The target is a DUF1795 domain-containing protein. Its binding site combines a helix face with a neighboring strand-and-loop edge.

Target sequence: MEPPVVPRDRLDGWTLVAEATERPFEAGPVSVTAGTARYERETPPPRPFLFASRLRVSPETGPNPALTRLVESRASEGFRDRLAERDITDLARRDERRIDVDDPDASRATLTVSHGRCEVDGERVSVEALLAVWEAGEYLLAGGAYPSGDDFEATRREVLSLVRGVRPPDDDAVER

Starting minibinder, 64 residues: MSSSSARRARDERRERDYQRLLGILYDILVNRAGEYSEEQLRLLRRIYREAARDFVEFLRRRAR

The predicted pose of the binder on its target:
Amino acid sequence: MEPPVVPRDRLDGWTLVAEATERPFEAGPVSVTAGTARYERETPPPRPFLFASRLRVSPETGPNPALTRLVESRASEGFRDRLAERDITDLARRDERRIDVDDPDASRATLTVSHGRCEVDGERVSVEALLAVWEAGEYLLAGGAYPSGDDFEATRREVLSLVRGVRPPDDDAVER
Amino acid sequence: MSSSSARRARDERRERDYQRLLGILYDILVNRAGEYSEEQLRLLRRIYREAARDFVEFLRRRAR
């Protein structure tokens, strides 16, 4: 499954580190398949990271309230797992709001802002994490985390700009 | 992670997935049915019955 497009003109200083197709949810007649791309900023550790995912739900009945709630619940759990893989712990949600994204065909996104900590070489570093969930004919997720130290507002703006620019693949190539 | 440990983690994730799906469907069908069309409710009831049946079978398999 092809992952969503992240605007290349905003990715200077970032490296694509993985693309994967996964099945993050399976329960009897319902399954979810995800195409995900992951990026890391080219800095010394701890490196900011970004991901973008496109989700397809089976059976294909179009978006509905049960599936929307399921996707949002699973997205939150999956994101916490991603953060834990990077040793980011003590997560506390600080803000939740609706934001617009660049894609004119998309719904408004639900953006969650969380704070946590990670341990790097025995030192604890404060981290901010962002997760956005929205619909554009299918479900889209984008998120990332970065140190909340020096110059962190610029990093936040950069990550949020990347997140807002995420779009469905190929059929929207004109969006480059 | 060992093969046995990976299997346990996968099974725990599957159980949570069943519980999450069934919980959402139950809430809609019992508490929020008036918010949906009859066509939507028929689909959700079918999914609920199938998932519940599969979940019982899943639990029996793990009880061994």

All structures and effects described here are computed predictions, not measurements.

The binder's first helix lies across both the target helix (Pro65 to Glu77) and the edge (Phe25 to Val30). Its second helix meets target Gly28, Pro29 and Thr61. Each mutant is made from, and compared with, the best design so far, called the parent sequence.

## Arg14Glu

With Arg14Glu, predicted binding deteriorates versus the parent sequence. Arg14, in the first helix, only grazes target Glu26, and the mutant cannot be placed reliably on the target. Repulsion between the two glutamates is a possible cause.

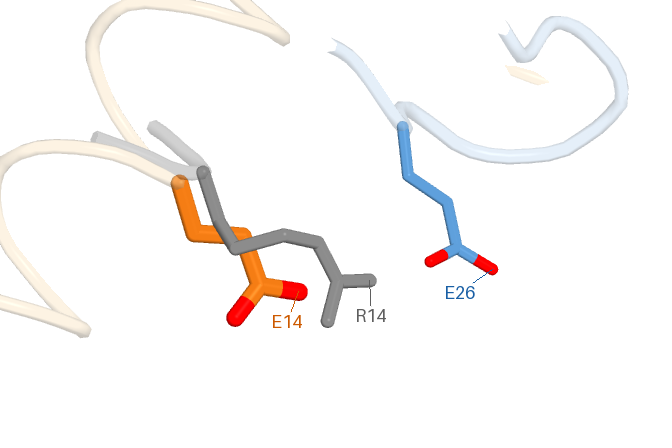
Arg14Glu beside target Glu26, with the old side chain in gray, the new one in orange and the target in blue. In every panel, a dashed line is a polar contact in that particular model; the description keeps to bonds found in a majority of the models.

## Leu21Val + Ile24Thr

Predicted binding by the Leu21Val + Ile24Thr mutant trails that of the parent sequence. On the first helix, Leu21 rests against target Ala27 and Val30, and Ile24 against target Ala66, Arg69 and Leu70. No dependable pose emerges, perhaps because smaller or more polar side chains cover this surface poorly.

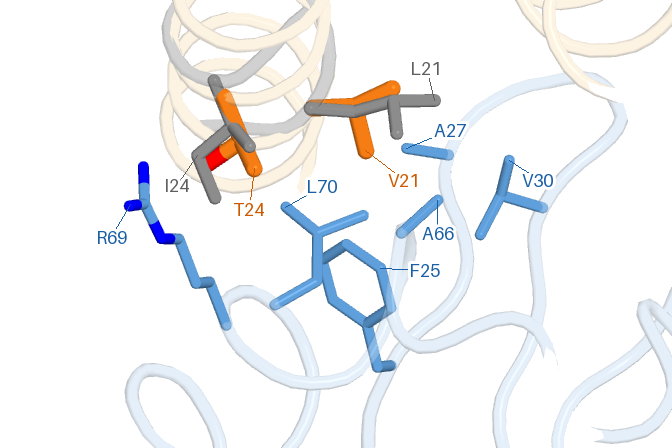
Leu21Val + Ile24Thr near target Phe25, Ala27, Val30, Ala66, Arg69 and Leu70.

## Arg7Ser + Asp11Glu

When introduced into this binder, Arg7Ser + Asp11Glu has no clear effect on predicted binding. Both positions lie early in the first helix and lack stable target contacts before and after. The parent sequence is retained.

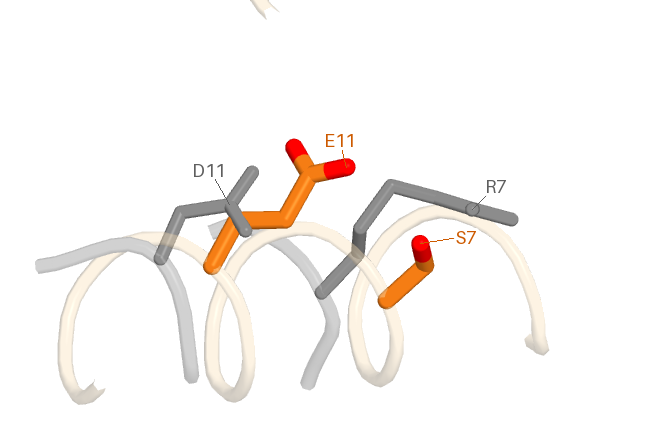
Arg7Ser + Asp11Glu, with no target residue near enough to draw.

## Arg64Gln

The modelled interaction of the Arg64Gln mutant keeps about the strength of the parent sequence. Neither side chain engages the target consistently from the binder's C-terminus, and the change is not kept.

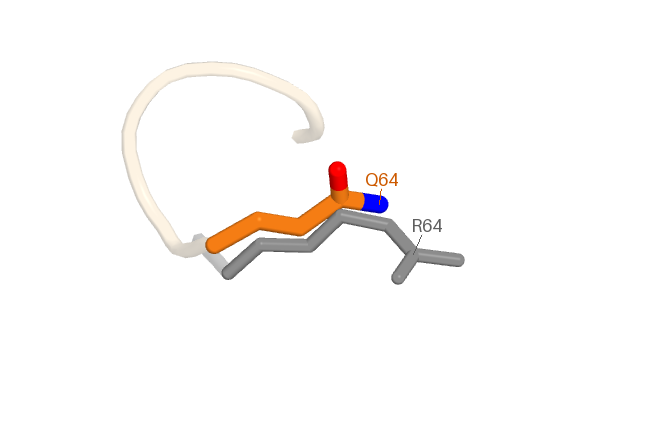
Arg64Gln, with no target residue in drawing range.

## Arg14Leu + Ile28Leu

With Arg14Leu + Ile28Leu, computed binding deteriorates. In the parent sequence, Arg14 brushes target Glu26 and Ile28 sits against target Ala66. The mutant's placement is uncertain, and the lost charge cannot be separated from the altered shape at position 28.

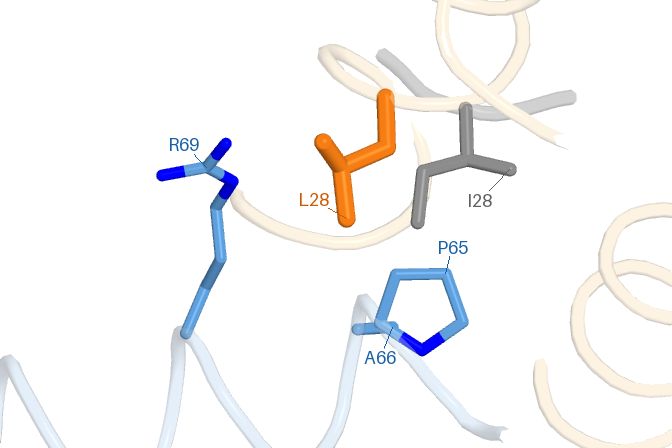
Ile28Leu near target Pro65, Ala66 and Arg69.

## Ile24Lys + Ala51Ser

Binding by the Ile24Lys + Ala51Ser mutant is expected to trail that of the parent sequence. Binder Ile24 covers target Ala66, Arg69 and Leu70, while Ala51, on the second helix, meets target Pro29. The mutant has no reliable pose, possibly because lysine brings positive charge into a nonpolar contact beside target Arg69.

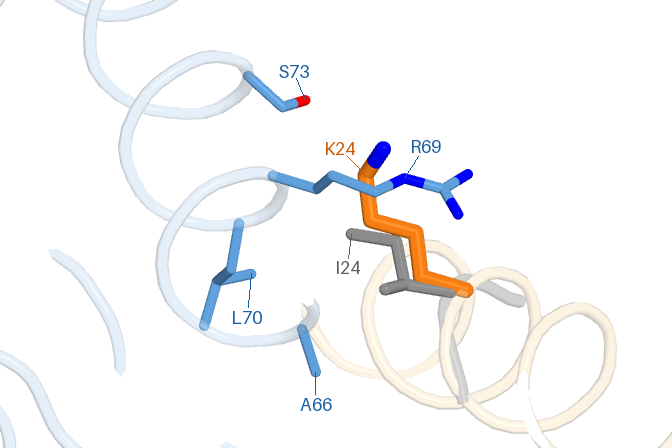
Ile24Lys laid onto the parent pose, with target Ala66, Arg69, Leu70 and Ser73.

## Leu25Phe

Introducing Leu25Phe greatly improves predicted binding. Leucine at this first-helix position scarcely reaches target Ala66, whereas phenylalanine packs against it, suggesting that the ring fills spare room.

Elsewhere, binder Arg20 gains a hydrogen bond to the backbone of target Ser73 and packing with target Arg74 and Glu77, and its charge no longer lies close to that of Arg74. Binder Ala51 loses its packing with target Pro29. Leu25Phe is carried forward.

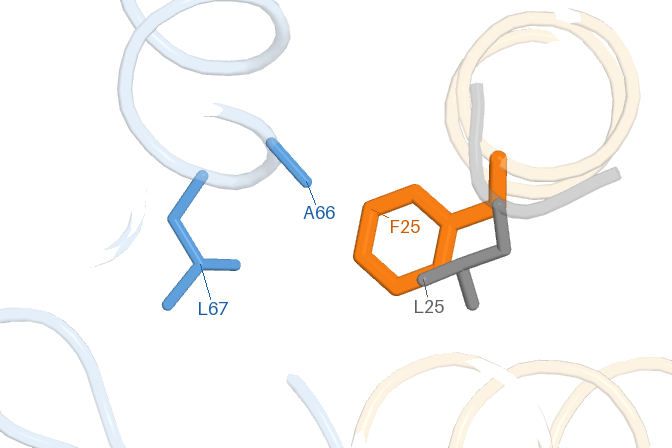
Leu25Phe beside target Ala66 and Leu67.

## Arg20Pro + Glu50Ile

The predicted interaction of the Arg20Pro + Glu50Ile mutant loses much of its strength, and no credible pose remains. Binder Arg20 forms hydrogen bonds with target Ser73 and a salt bridge with target Glu77, while binder Glu50 leans on target Pro29. Proline cannot make those bonds and tends to disrupt helices, so it is the likelier cause, although it is not tested alone.

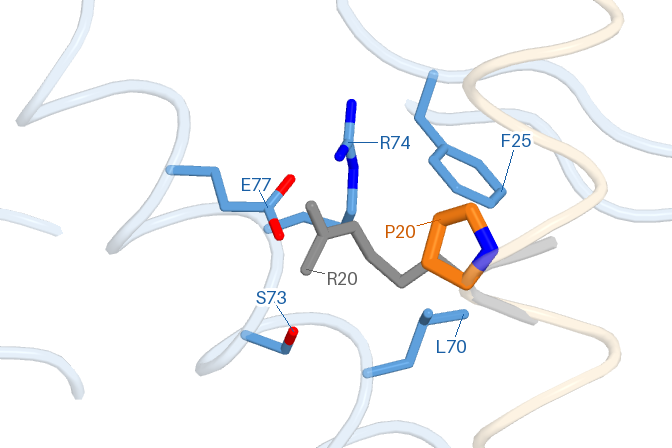
Arg20Pro among target Phe25, Leu70, Ser73, Arg74 and Glu77.

## Leu21Arg

With Leu21Arg, predicted binding deteriorates sharply. In the parent sequence, Leu21 nestles among target Phe25, Ala27, Val30 and Leu70. The mutant cannot be positioned with confidence, consistent with the cost of burying a long, charged side chain in a hydrophobic patch.

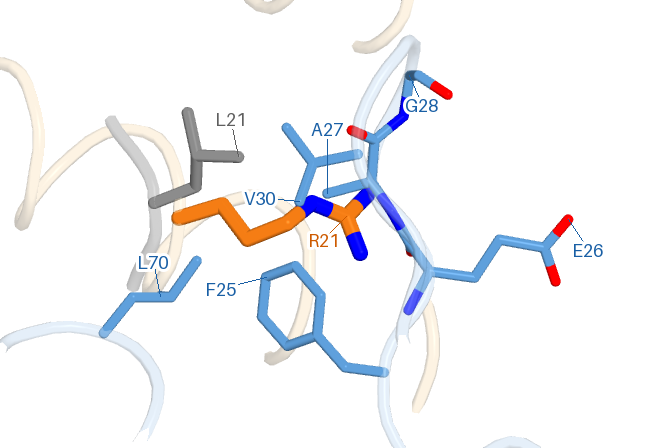
Leu21Arg laid onto the parent pose, near target Phe25, Ala27, Val30 and Leu70.

## Glu50Trp

Modelled binding by the Glu50Trp mutant falls behind that of the parent sequence. Glutamate and tryptophan both lie against target Pro29 from the second helix, so the contacts do not explain the loss.

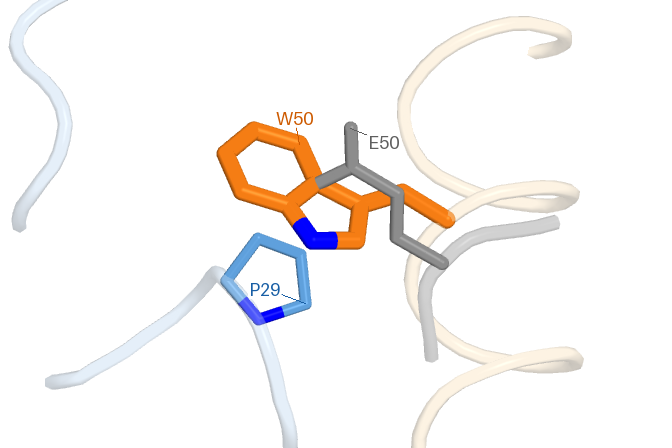
Glu50Trp beside target Pro29.

## Arg32Glu + Leu43Phe

When introduced together, Arg32Glu + Leu43Phe improves predicted binding. Arg32, late in the first helix, sits near the like charge of target Arg69, whereas Glu32 forms a salt bridge with it. On the second helix, Leu43 contacts target Thr61, and Phe43 also reaches target Asn64 and Leu67.

Binder Ile47 gains packing with target Pro29, while binder Leu21 loses it with target Ala27. Charge pairing, broader packing or both could explain the gain, and both changes are carried forward.

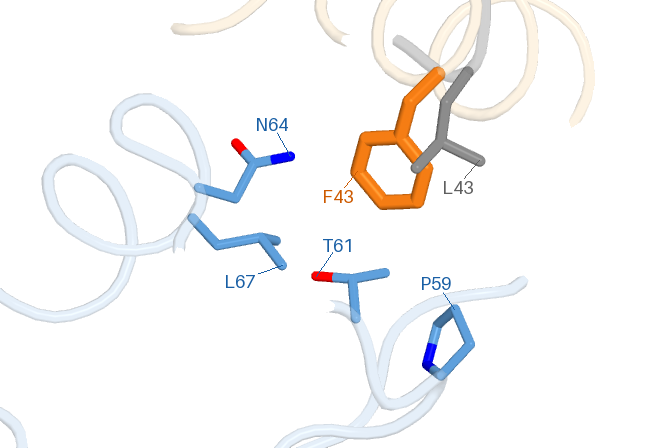
Leu43Phe near target Pro59, Thr61, Asn64 and Leu67.

## Ile47Trp

The computed interaction of the Ile47Trp mutant is far weaker than that of the parent sequence. Ile47, on the second helix, fits against target Pro29. The mutant yields no trustworthy pose, suggesting too little room for an indole ring.

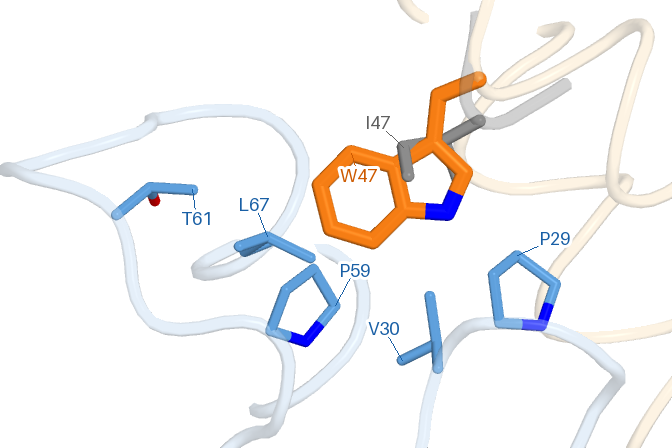
Ile47Trp laid onto the parent pose, with target Pro29, Val30, Pro59, Thr61 and Leu67.

## Ile24Glu + Ala51Phe

With Ile24Glu + Ala51Phe, predicted binding deteriorates severely. Binder Ile24 lies against target Arg69 and Leu70, and binder Ala51 just skims target Pro29. The mutant's pose is unresolved, and either a buried charge at position 24 or crowding at position 51 could be responsible.

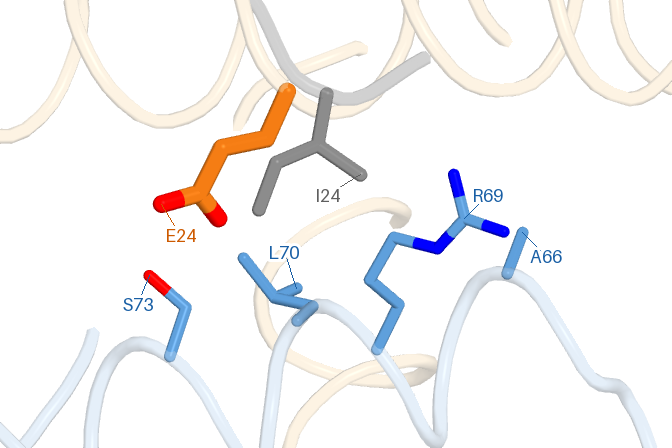
Ile24Glu laid onto the parent pose, with target Ala66, Arg69, Leu70 and Ser73.

## Arg20Asp + Gln40Glu

Predicted binding by the Arg20Asp + Gln40Glu mutant trails that of the parent sequence. Binder Asp20 forms a salt bridge with target Arg74, but lacks arginine's contacts with target Leu70 and Ser73 and places negative charge near target Glu77. Binder Leu21 regains its contact with target Ala27.

Position 40, on the second helix, only grazes target Pro63 and Pro65 with either side chain, so the loss probably arises at position 20.

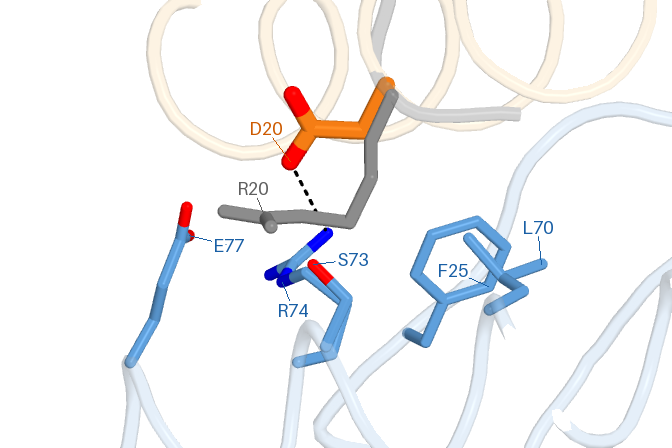
Arg20Asp among target Phe25, Leu70, Ser73, Arg74 and Glu77.

## Glu50Arg

Introducing Glu50Arg leaves predicted binding about the same, and the change is not kept. Both side chains rest on target Pro29, which suggests that the sign of the charge matters little here.

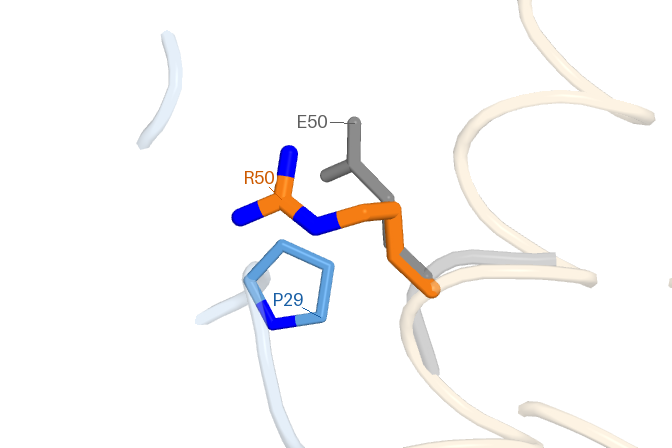
Glu50Arg beside target Pro29.

## Gln40Tyr + Phe43Leu

The modelled interaction of the Gln40Tyr + Phe43Leu mutant gains strength over the parent sequence. Where Gln40 hardly reaches the target, Tyr40 packs against target Asn64 and Pro65 and forms hydrogen bonds with Asn64 and the backbone of Ala66. A ring tipped with a hydroxyl appears to suit the start of this target helix.

Restoring binder Leu43 keeps the contact with target Thr61 but gives up those with Asn64 and Leu67, and binder Ile47 loses its packing with target Pro29. The contacts point to tyrosine as the source of the gain, though neither change is isolated. Both are carried forward.

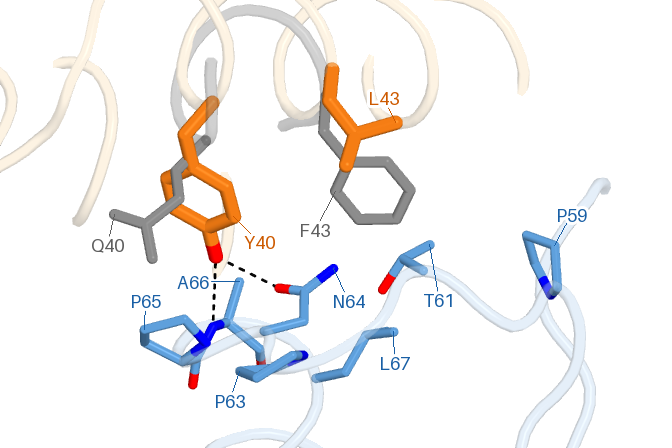
Gln40Tyr + Phe43Leu near target Thr61, Asn64, Pro65, Ala66 and Leu67.

## Arg14Glu in the new background

With Arg14Glu, predicted binding again deteriorates. In this parent sequence, Arg14 lies against target Glu26 and forms a hydrogen bond with its backbone, while Glu14 makes only marginal contact. The lost bond and the like charges plausibly account for the decline.

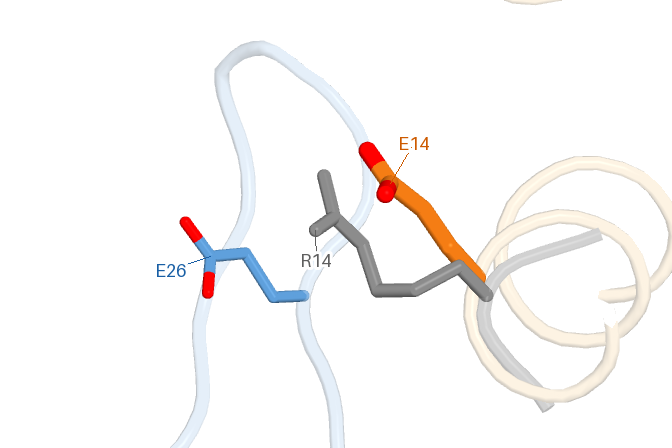
Arg14Glu beside target Glu26.

## The resulting design

The best design carries Leu25Phe + Arg32Glu + Gln40Tyr. It is predicted to bind far better than the starting design, and its interface is modelled with confidence.

Final sequence: MSSSSARRARDERRERDYQRLLGIFYDILVNEAGEYSEEYLRLLRRIYREAARDFVEFLRRRAR

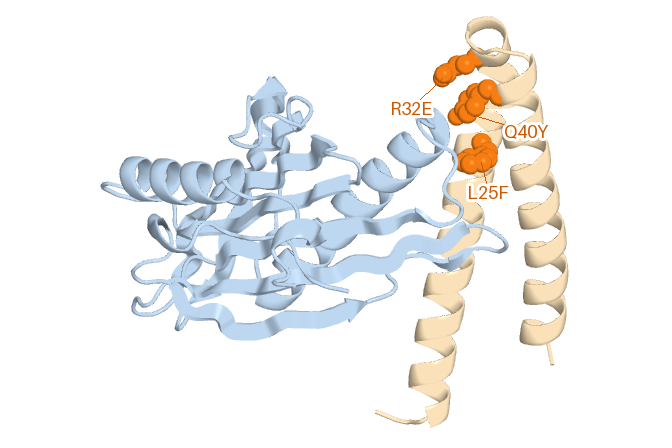
The final complex, with the target in pale blue, the binder in pale orange and side chains that differ from the start as orange spheres.

## What the target wants

The predictions favor a hydrophobic center on the binder's first helix: Leu21 against target Phe25, Val30 and Leu70, and Ile24 and Ile28 along the target helix. They also favor phenylalanine at binder position 25, over target Ala66 and Leu67, which gives a large predicted gain on its own.

Around this center, they favor complementary polar groups. Binder Arg20 engages target Ser73 and Glu77, binder Arg16 also pairs with Glu77, and binder Arg14 and Asp17 bond to the backbone of target Glu26. Binder Glu32, opposite target Arg69, and binder Tyr40, beside target Asn64, are each supported only as part of a double change. Leucine and phenylalanine at binder position 43 both occur in improved mutants.

The predictions disfavor arginine at binder position 21, glutamate at 14 and tryptophan at 47 or 50. Double mutants also argue against proline or aspartate at 20 and polar or charged side chains at 24. The changes tried at 7, 11 and 64, away from the interface, make little predicted difference.